Target, the bacterial ribonuclease VapC: MSAEPWFVDTNVLVYIFDDDSPRKQKVARELLDEEADRIVLSTQVLSEFYVTVTRKLARPLSTDRAIEALDALCDLPIHTLGTEVVRLAVRRSARSQVSYWDALIIETALAAGATVLLTEDLQDGQKFGDLRVANPLLGRPT

Starting nanobody, numbered sequentially along the chain: QVQLVESGGGLVQAGGSLRLSCAASGSIRHYLRLGWYRQAPGKQRELVAAIHLTGDFYYADSVKGRFTLSRDNAKNTVYLQMNSLKPEDTAVYYCNVRRKERYWGQGTQVTVSS

Backbone model:
């Protein structure tokens, strides 16, 4: 029996590598180190991670370094994004004020069985069914 | 499952050196954190040296400049080179690999005499 899963959004994950944001980096590194046994990611998060750390950071990773990081992250549970999640995200964004991309992360986290979505981009404490949004920069979720 | 076996501990006089080795039963290329902890009698286990997922090295302030962490991925082995040893370095040293799970060795004793 594993701990209740926490889905980590790309923006939180990439702080681990962001030397220009040392406070956020510290929070993200401690989160991963302490809670890896409950973290779940998705194929979309991994794709966005790769692009961000190789092209968008002030000090980008080399391709070789990014591949090593990606391979290590793949030891965590990775939810593969399927067409049903896309359809659910389309319907959610059509019926609410959540953008399609945010709806996709929400629906992916739900499909992965997560009870917490760790992200900076949504409101801390917001709920979507059994999923609760938590901004880890505001404190460790419980 | 990854099994870890430490070696290289022993008795050494202050100012001396030891090299600890940690042989892993599986690949150590994929880790969230990889390194060494130590526990002195009556004290809590403390992180001594590690390499993080980022490739960054960490060293506790008490060992900076004296201890060097390295690895040999082909041999699945992690090393801790300990120079200028002090009696305060006396402890059981534990190899640790963090992946999704935490893996620990059984420890190797280091005793530094004055």

The largely helical site on VapC comprised a hydrophobic patch (Ile16, Phe17, Leu32, Ala72, Leu73, Leu76) bordered by acidic residues (Asp33, Asp37, Asp71, Asp75) and by Arg29 and Arg65. The binder's CDR1 and CDR2 loops met the patch, while basic CDR3 residues faced the acidic border. All structures and binding effects described here were computed, not measured. Below, edited residues belong to the binder and their contact partners to the target.

The first step, Y31F/L32F, changed Tyr31, which grazed Ala72, and Leu32, which lay against the target's own Leu32. With these edits, VapC was predicted to find the binder a far tighter partner. Phe31 remained peripheral, whereas Phe32 reached target Leu32, Ala36, Ala72, Leu73 and Leu76. The larger ring probably filled the patch better, although neither edit was tested alone. This variant became the template, the best design so far and the basis for further edits.

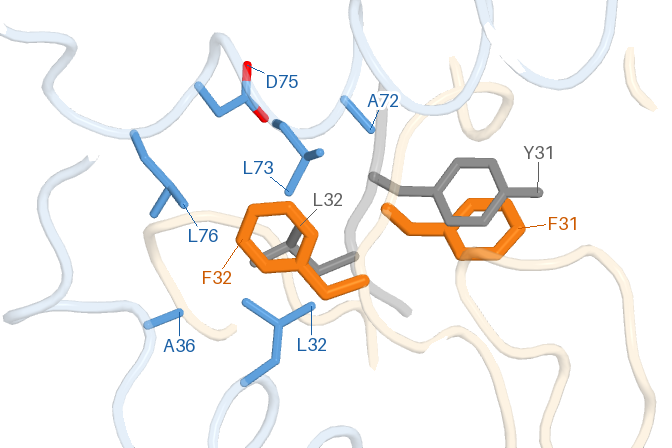
Y31F/L32F near target Leu32, Ala72, Leu73 and Leu76, with old side chains gray, new ones orange and target residues blue. Throughout, dashed lines are the polar contacts of just the one model drawn; only those that persist from model to model count as bonds in the text.

In step 2, R33S/L53M/R98K/R99K replaced Leu53, which touched Phe17, Ala69 and Leu73, and three salt-bridging arginines: Arg33 (to Glu30 and Asp33), Arg98 (to Asp37) and Arg99 (to Asp75). The variant was computed to bind far less strongly than the template. Met53 kept its contacts, but all these bridges disappeared, suggesting that lost charge pairing was responsible.

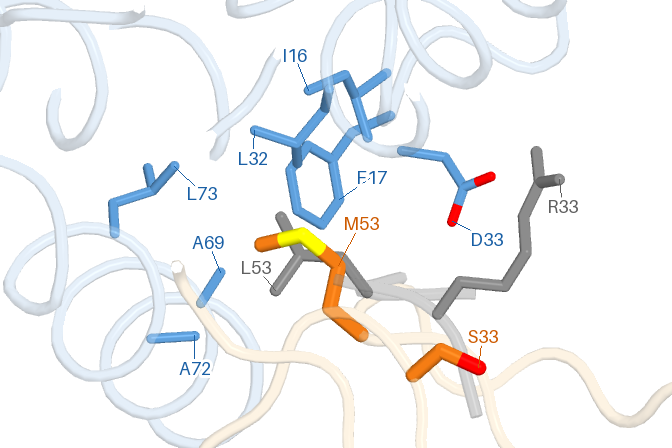
L53M and R33S near target Phe17, Asp33, Ala69 and Leu73.

Step 3, H30I/H52Y/L53Y/R102Y, altered His30 (against Asp71 and Ala72), His52 (against Arg29), Leu53 in the patch and Arg102 (paired with Asp33). After these edits, the binder showed a large loss in predicted affinity. No reliable complex emerged, so contacts could not explain the loss.

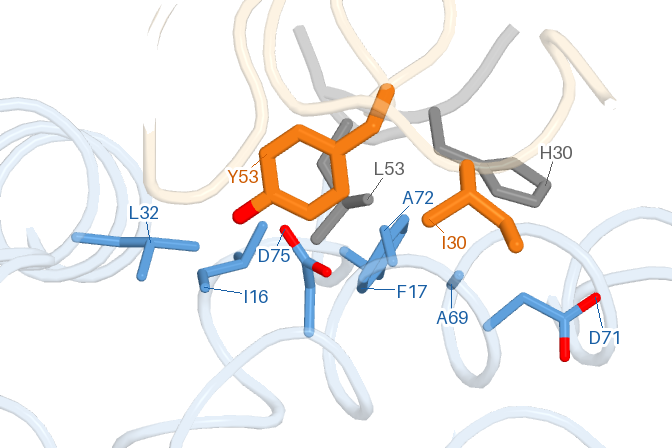
L53Y and H30I with target Phe17, Ala69, Asp71 and Ala72.

Step 4, F32Y/R98G, added a hydroxyl to the ring in the patch and removed the Arg98 side chain, which bridged to Asp37 and hydrogen-bonded to the backbone of Asp33 and Glu34. The pair was expected to weaken binding greatly. The binder's placement was uncertain; burying a hydroxyl and losing the arginine's bonds were both plausible costs.

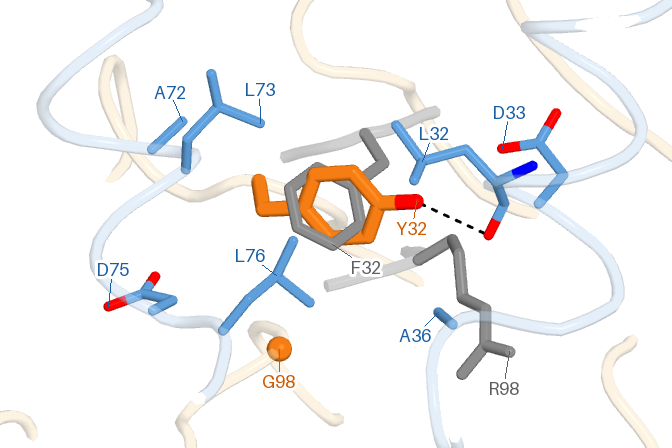
F32Y/R98G with target Leu32, Asp33, Ala36 and Leu76.

In step 5, R33L/R99I substituted the arginines paired with Glu30 and Asp33 and with Asp75, respectively. Once edited, the modelled binder gripped VapC far more loosely than the template did. Leu33 rested on Asp33 and Ile99 only brushed Ala36. Unable to form salt bridges, these aliphatic groups presumably suited the acidic border poorly.

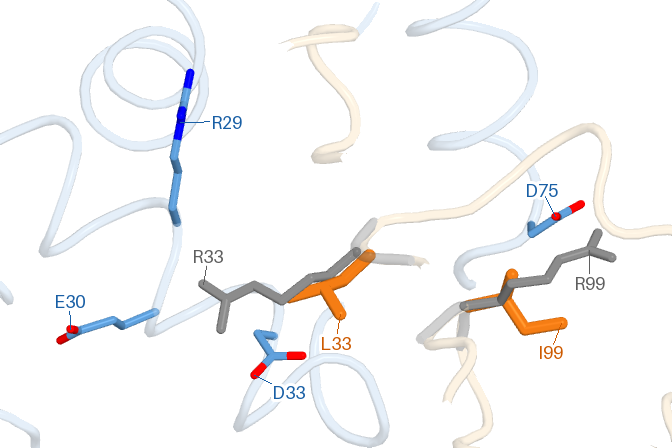
R33L/R99I near target Glu30, Asp33 and Asp75.

Step 6, F32M/L53Y/T54V/D56S, changed Phe32 and Leu53 in the patch, Thr54 (hydrogen-bonded to Arg29 and Arg65) and Asp56 (paired with Arg29). With these edits, the binder appeared in the prediction to bind far less tightly. Its position was unresolved, but both hydrophobic fit and polar bonding to target Arg29 may have suffered.

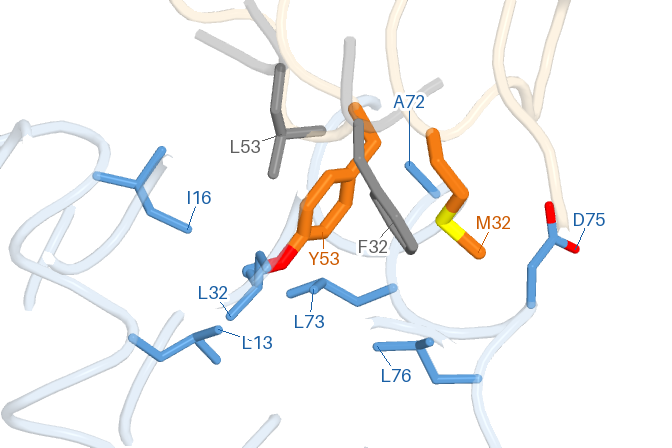
L53Y and F32M with target Ile16, Leu32, Leu73 and Leu76.

Step 7, H30Y/R99Q, replaced His30, beside Asp71 and Ala72, and Arg99, bridged to Asp75. VapC was predicted to find this binder an essentially unchanged partner, and the template was retained. Tyr30 gained a hydrogen bond to Asp71, while Gln99 scarcely reached Asp75. The new bond may have offset the lost bridge, or neither mattered much.

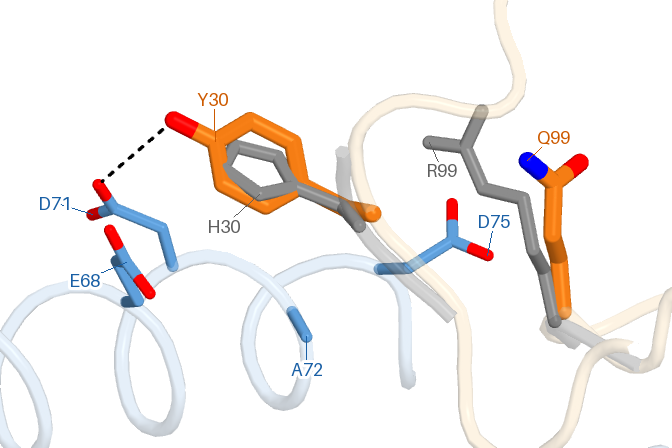
H30Y/R99Q near target Asp71, Ala72 and Asp75.

In step 8, H30S/F32D shortened His30, next to Asp71, and put a carboxylate in place of the ring in the patch. Computed binding was far weaker than the template's. No dependable arrangement was obtained, though burying a charge among the target's leucines was a likely penalty.

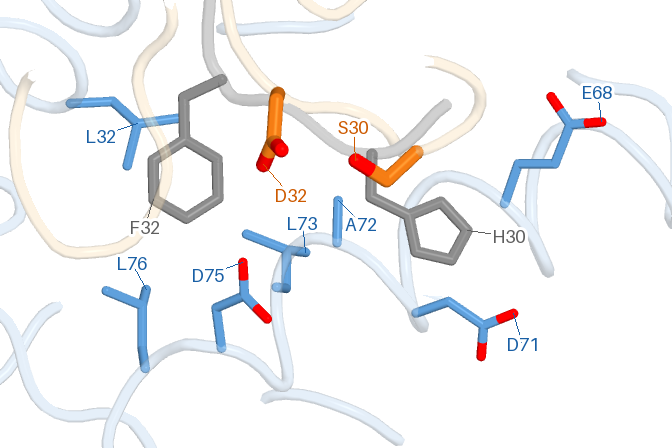
H30S/F32D overlaid on the template's pose, with target Leu32, Asp71, Leu73 and Leu76.

Step 9, F31L/R33T/D56G/R102Q, changed Phe31, which skimmed Ala72, and neutralized Arg33 and Arg102 (both paired with Asp33) and Asp56 (paired with Arg29). After these edits, predicted affinity fell far below the template's. The variant could not be placed reliably; removing three charged partners together may have been the cause.

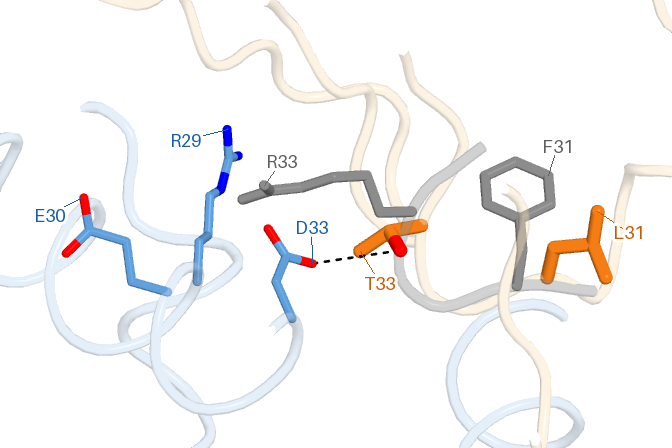
R33T and F31L with target Arg29, Glu30 and Asp33.

Step 10, F32Y/L53Y/T54K/R99K, altered Phe32 and Leu53 in the patch, Thr54 (against Ile16, Phe17 and Arg29) and Arg99 (paired with Asp75). The combination was expected to weaken binding sharply. The new contacts were uncertain, but the tyrosines may have crowded the patch, and Lys54 may have been repelled by target Arg29 and Arg65.

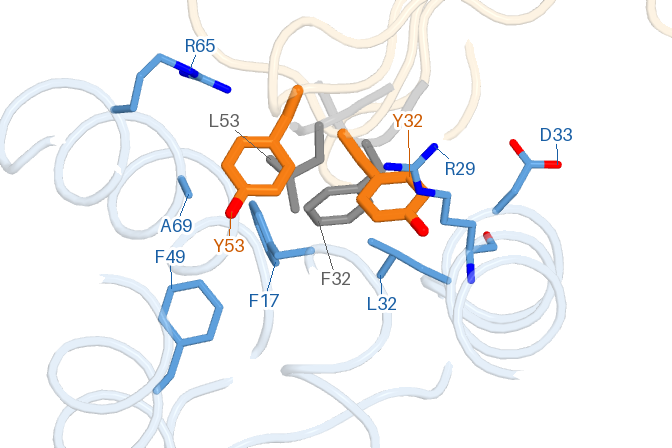
F32Y and L53Y overlaid on the template's pose, with target Phe17, Arg29, Leu32 and Ala69.

In step 11, R33K/L53F exchanged Arg33, bridged to Glu30 and Asp33, and Leu53, against Phe17, Ala69 and Leu73. Once edited, the modelled binder held VapC about as tightly as the template, which was kept. Lys33 preserved the Asp33 bridge, and Phe53 additionally reached target Ile16, Leu32 and Ala72. Binder His30 and His52 each lost a contact, perhaps cancelling the benefit.

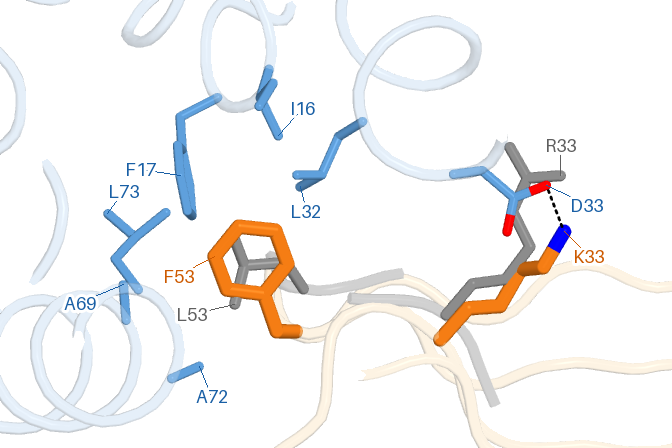
R33K/L53F near target Ile16, Phe17, Leu32 and Asp33.

Step 12, R33K/L53I/T54N/K100S, revisited those two positions and also changed Thr54, bonded to Arg29, and Lys100, which lay along Asp75, Leu76 and Pro77 and bonded to the Asp37 backbone. With these edits, the modelled binder appeared to bind more tightly, and it became the template. Lys33 held Asp33, Ile53 touched target Phe17 and Leu32, Asn54 hydrogen-bonded to the Ile16 backbone, and Ser100 bonded to Asp75 through both side chain and backbone. The new hydrogen bonds plausibly helped, although no edit was isolated.

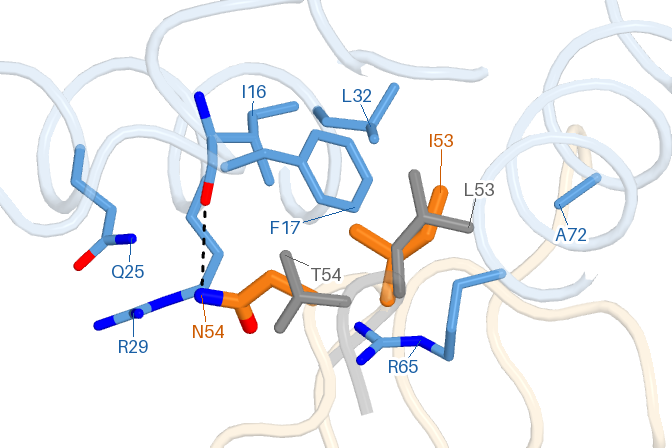
T54N and L53I near target Ile16, Phe17, Leu32 and Arg65.

Step 13, F32D/D56E, replaced the ring in the patch and lengthened Asp56, which paired with Arg29 close to the like-charged Asp19. VapC was predicted to find this binder a far looser partner. No trustworthy complex resulted, and as in step 8, a charge in the hydrophobic patch was the likeliest cause.

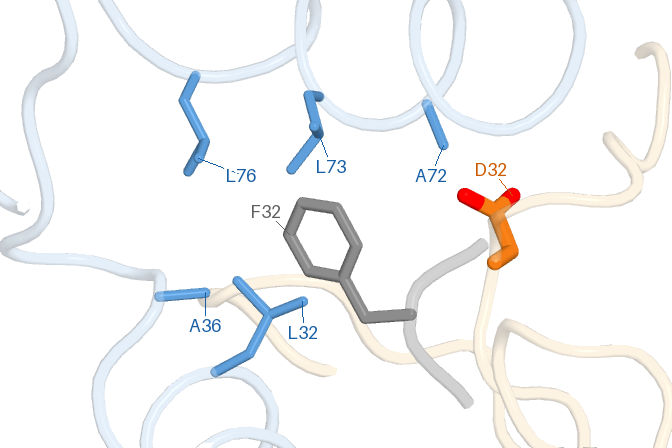
F32D overlaid on the template's pose, with target Leu32, Ala36, Ala72, Leu73 and Leu76.

In step 14, F32I/R98M changed Phe32, which spanned the patch, and Arg98, bonded to Asp33, Glu34 and Asp37. The variant was computed to bind far less strongly than the template. Ile32 touched only target Leu32, and Met98 lay against Asp33 and Ala36 without polar bonds. Hydrophobicity alone apparently could not replace the ring's reach, the arginine's bonding, or both.

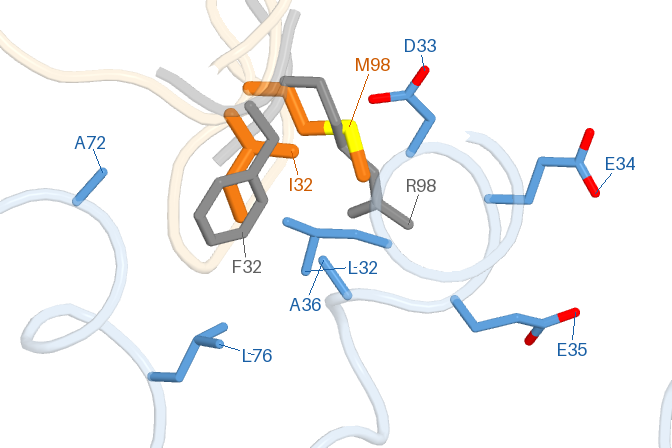
F32I/R98M near target Leu32, Asp33, Glu34 and Ala36.

Step 15, R98A/R99G, truncated the arginines bridged to Asp37 and Asp75. Afterwards, the binder showed a large drop in predicted affinity. Ala98 made no lasting contact, Gly99 grazed Ala36, and binder Lys33 and Ser100 also lost polar bonds. Because step 7 had tolerated replacing Arg99, losing Arg98 probably mattered more, though glycine may also have loosened the loop.

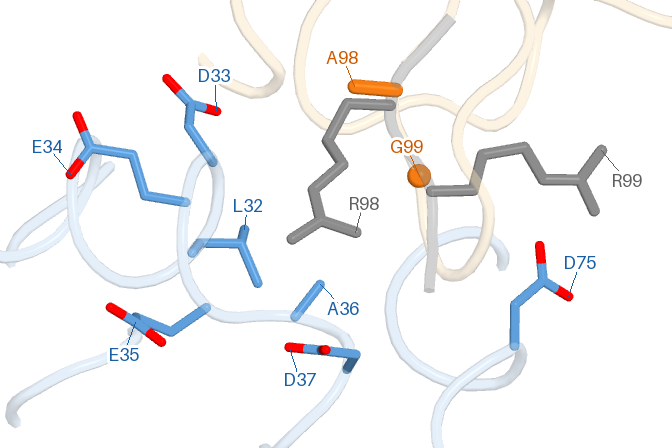
R98A/R99G near target Asp33, Ala36, Asp37 and Asp75.

Step 16, Y58E/E101G, changed two residues without persistent target contacts. The pair was expected to improve binding, and the variant became the template. Glu58 still made no stable contact and Gly101 only skimmed Asp75, so direct contacts explained little. However, binder Ser100 gained a bond to the Asp75 backbone and Arg102 regained a salt bridge to Asp33. Removing Glu101 may have eased repulsion from the acidic border or let CDR3 settle.

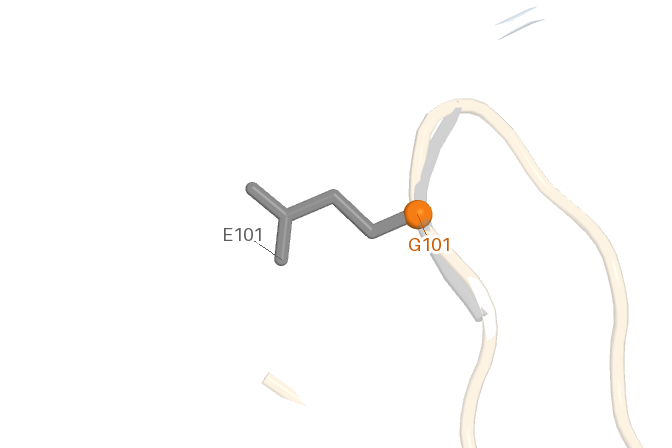
E101G, with no target residue near enough to be drawn.

In step 17, H52N/S100K replaced His52, against Arg29, and Ser100, bonded to Asp75. Once these edits were made, the predicted grip was looser than the template's. Asn52 still touched target Arg29, but Lys100 traded the Asp75 bonds for contacts with the Asp37 backbone and Pro77, and binder Asn54 lost its hold on Ile16. Either change could have contributed.

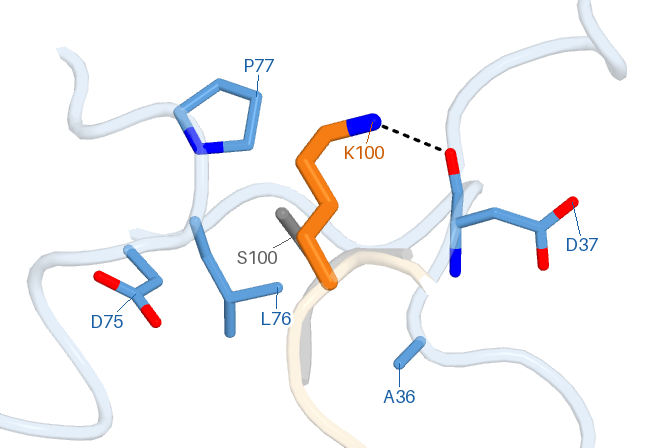
S100K near target Asp37, Asp75 and Pro77.

The best design was therefore that of step 16, which carried Y31F/L32F/R33K/L53I/T54N/Y58E/K100S/E101G. It had a confidently modelled interface and was predicted to bind far better than the starting nanobody.

Final sequence: QVQLVESGGGLVQAGGSLRLSCAASGSIRHFFKLGWYRQAPGKQRELVAAIHINGDFEYADSVKGRFTLSRDNAKNTVYLQMNSLKPEDTAVYYCNVRRSGRYWGQGTQVTVSS

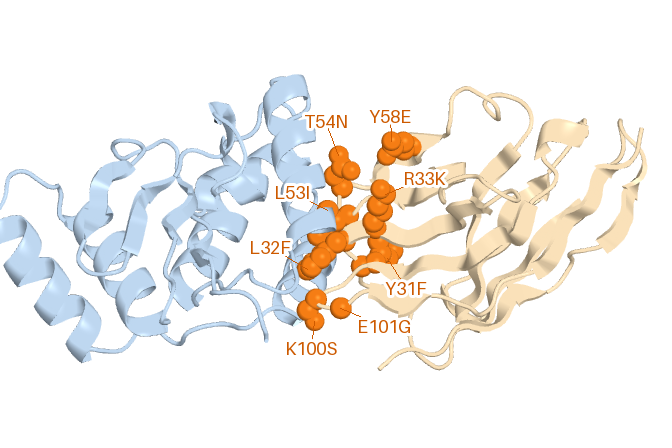
The final complex, with VapC pale blue, the binder pale orange and side chains differing from the start as orange spheres.

Although edits were only assessed in combination, the predictions favored a binder with a hydrophobic center and a polar, mostly basic rim. At the center, they favored phenylalanine at position 32 and a nonpolar residue at 53, where isoleucine, leucine and phenylalanine were all accommodated. Around it, they favored short hydrogen-bonding side chains, with Asn54 facing the target's Ile16 backbone and Ser100 facing Asp75. They also favored complementary charges: lysine or arginine at 33 and Arg102 for target Asp33, Arg98 for Asp37 and the nearby backbone, and Asp56 for Arg29. Positions 30 and 99 appeared more tolerant. The predictions disfavored combinations that put a charged, hydroxylated or non-aromatic residue at 32, placed tyrosine at 53, replaced Arg98, or removed the positive charge at 33.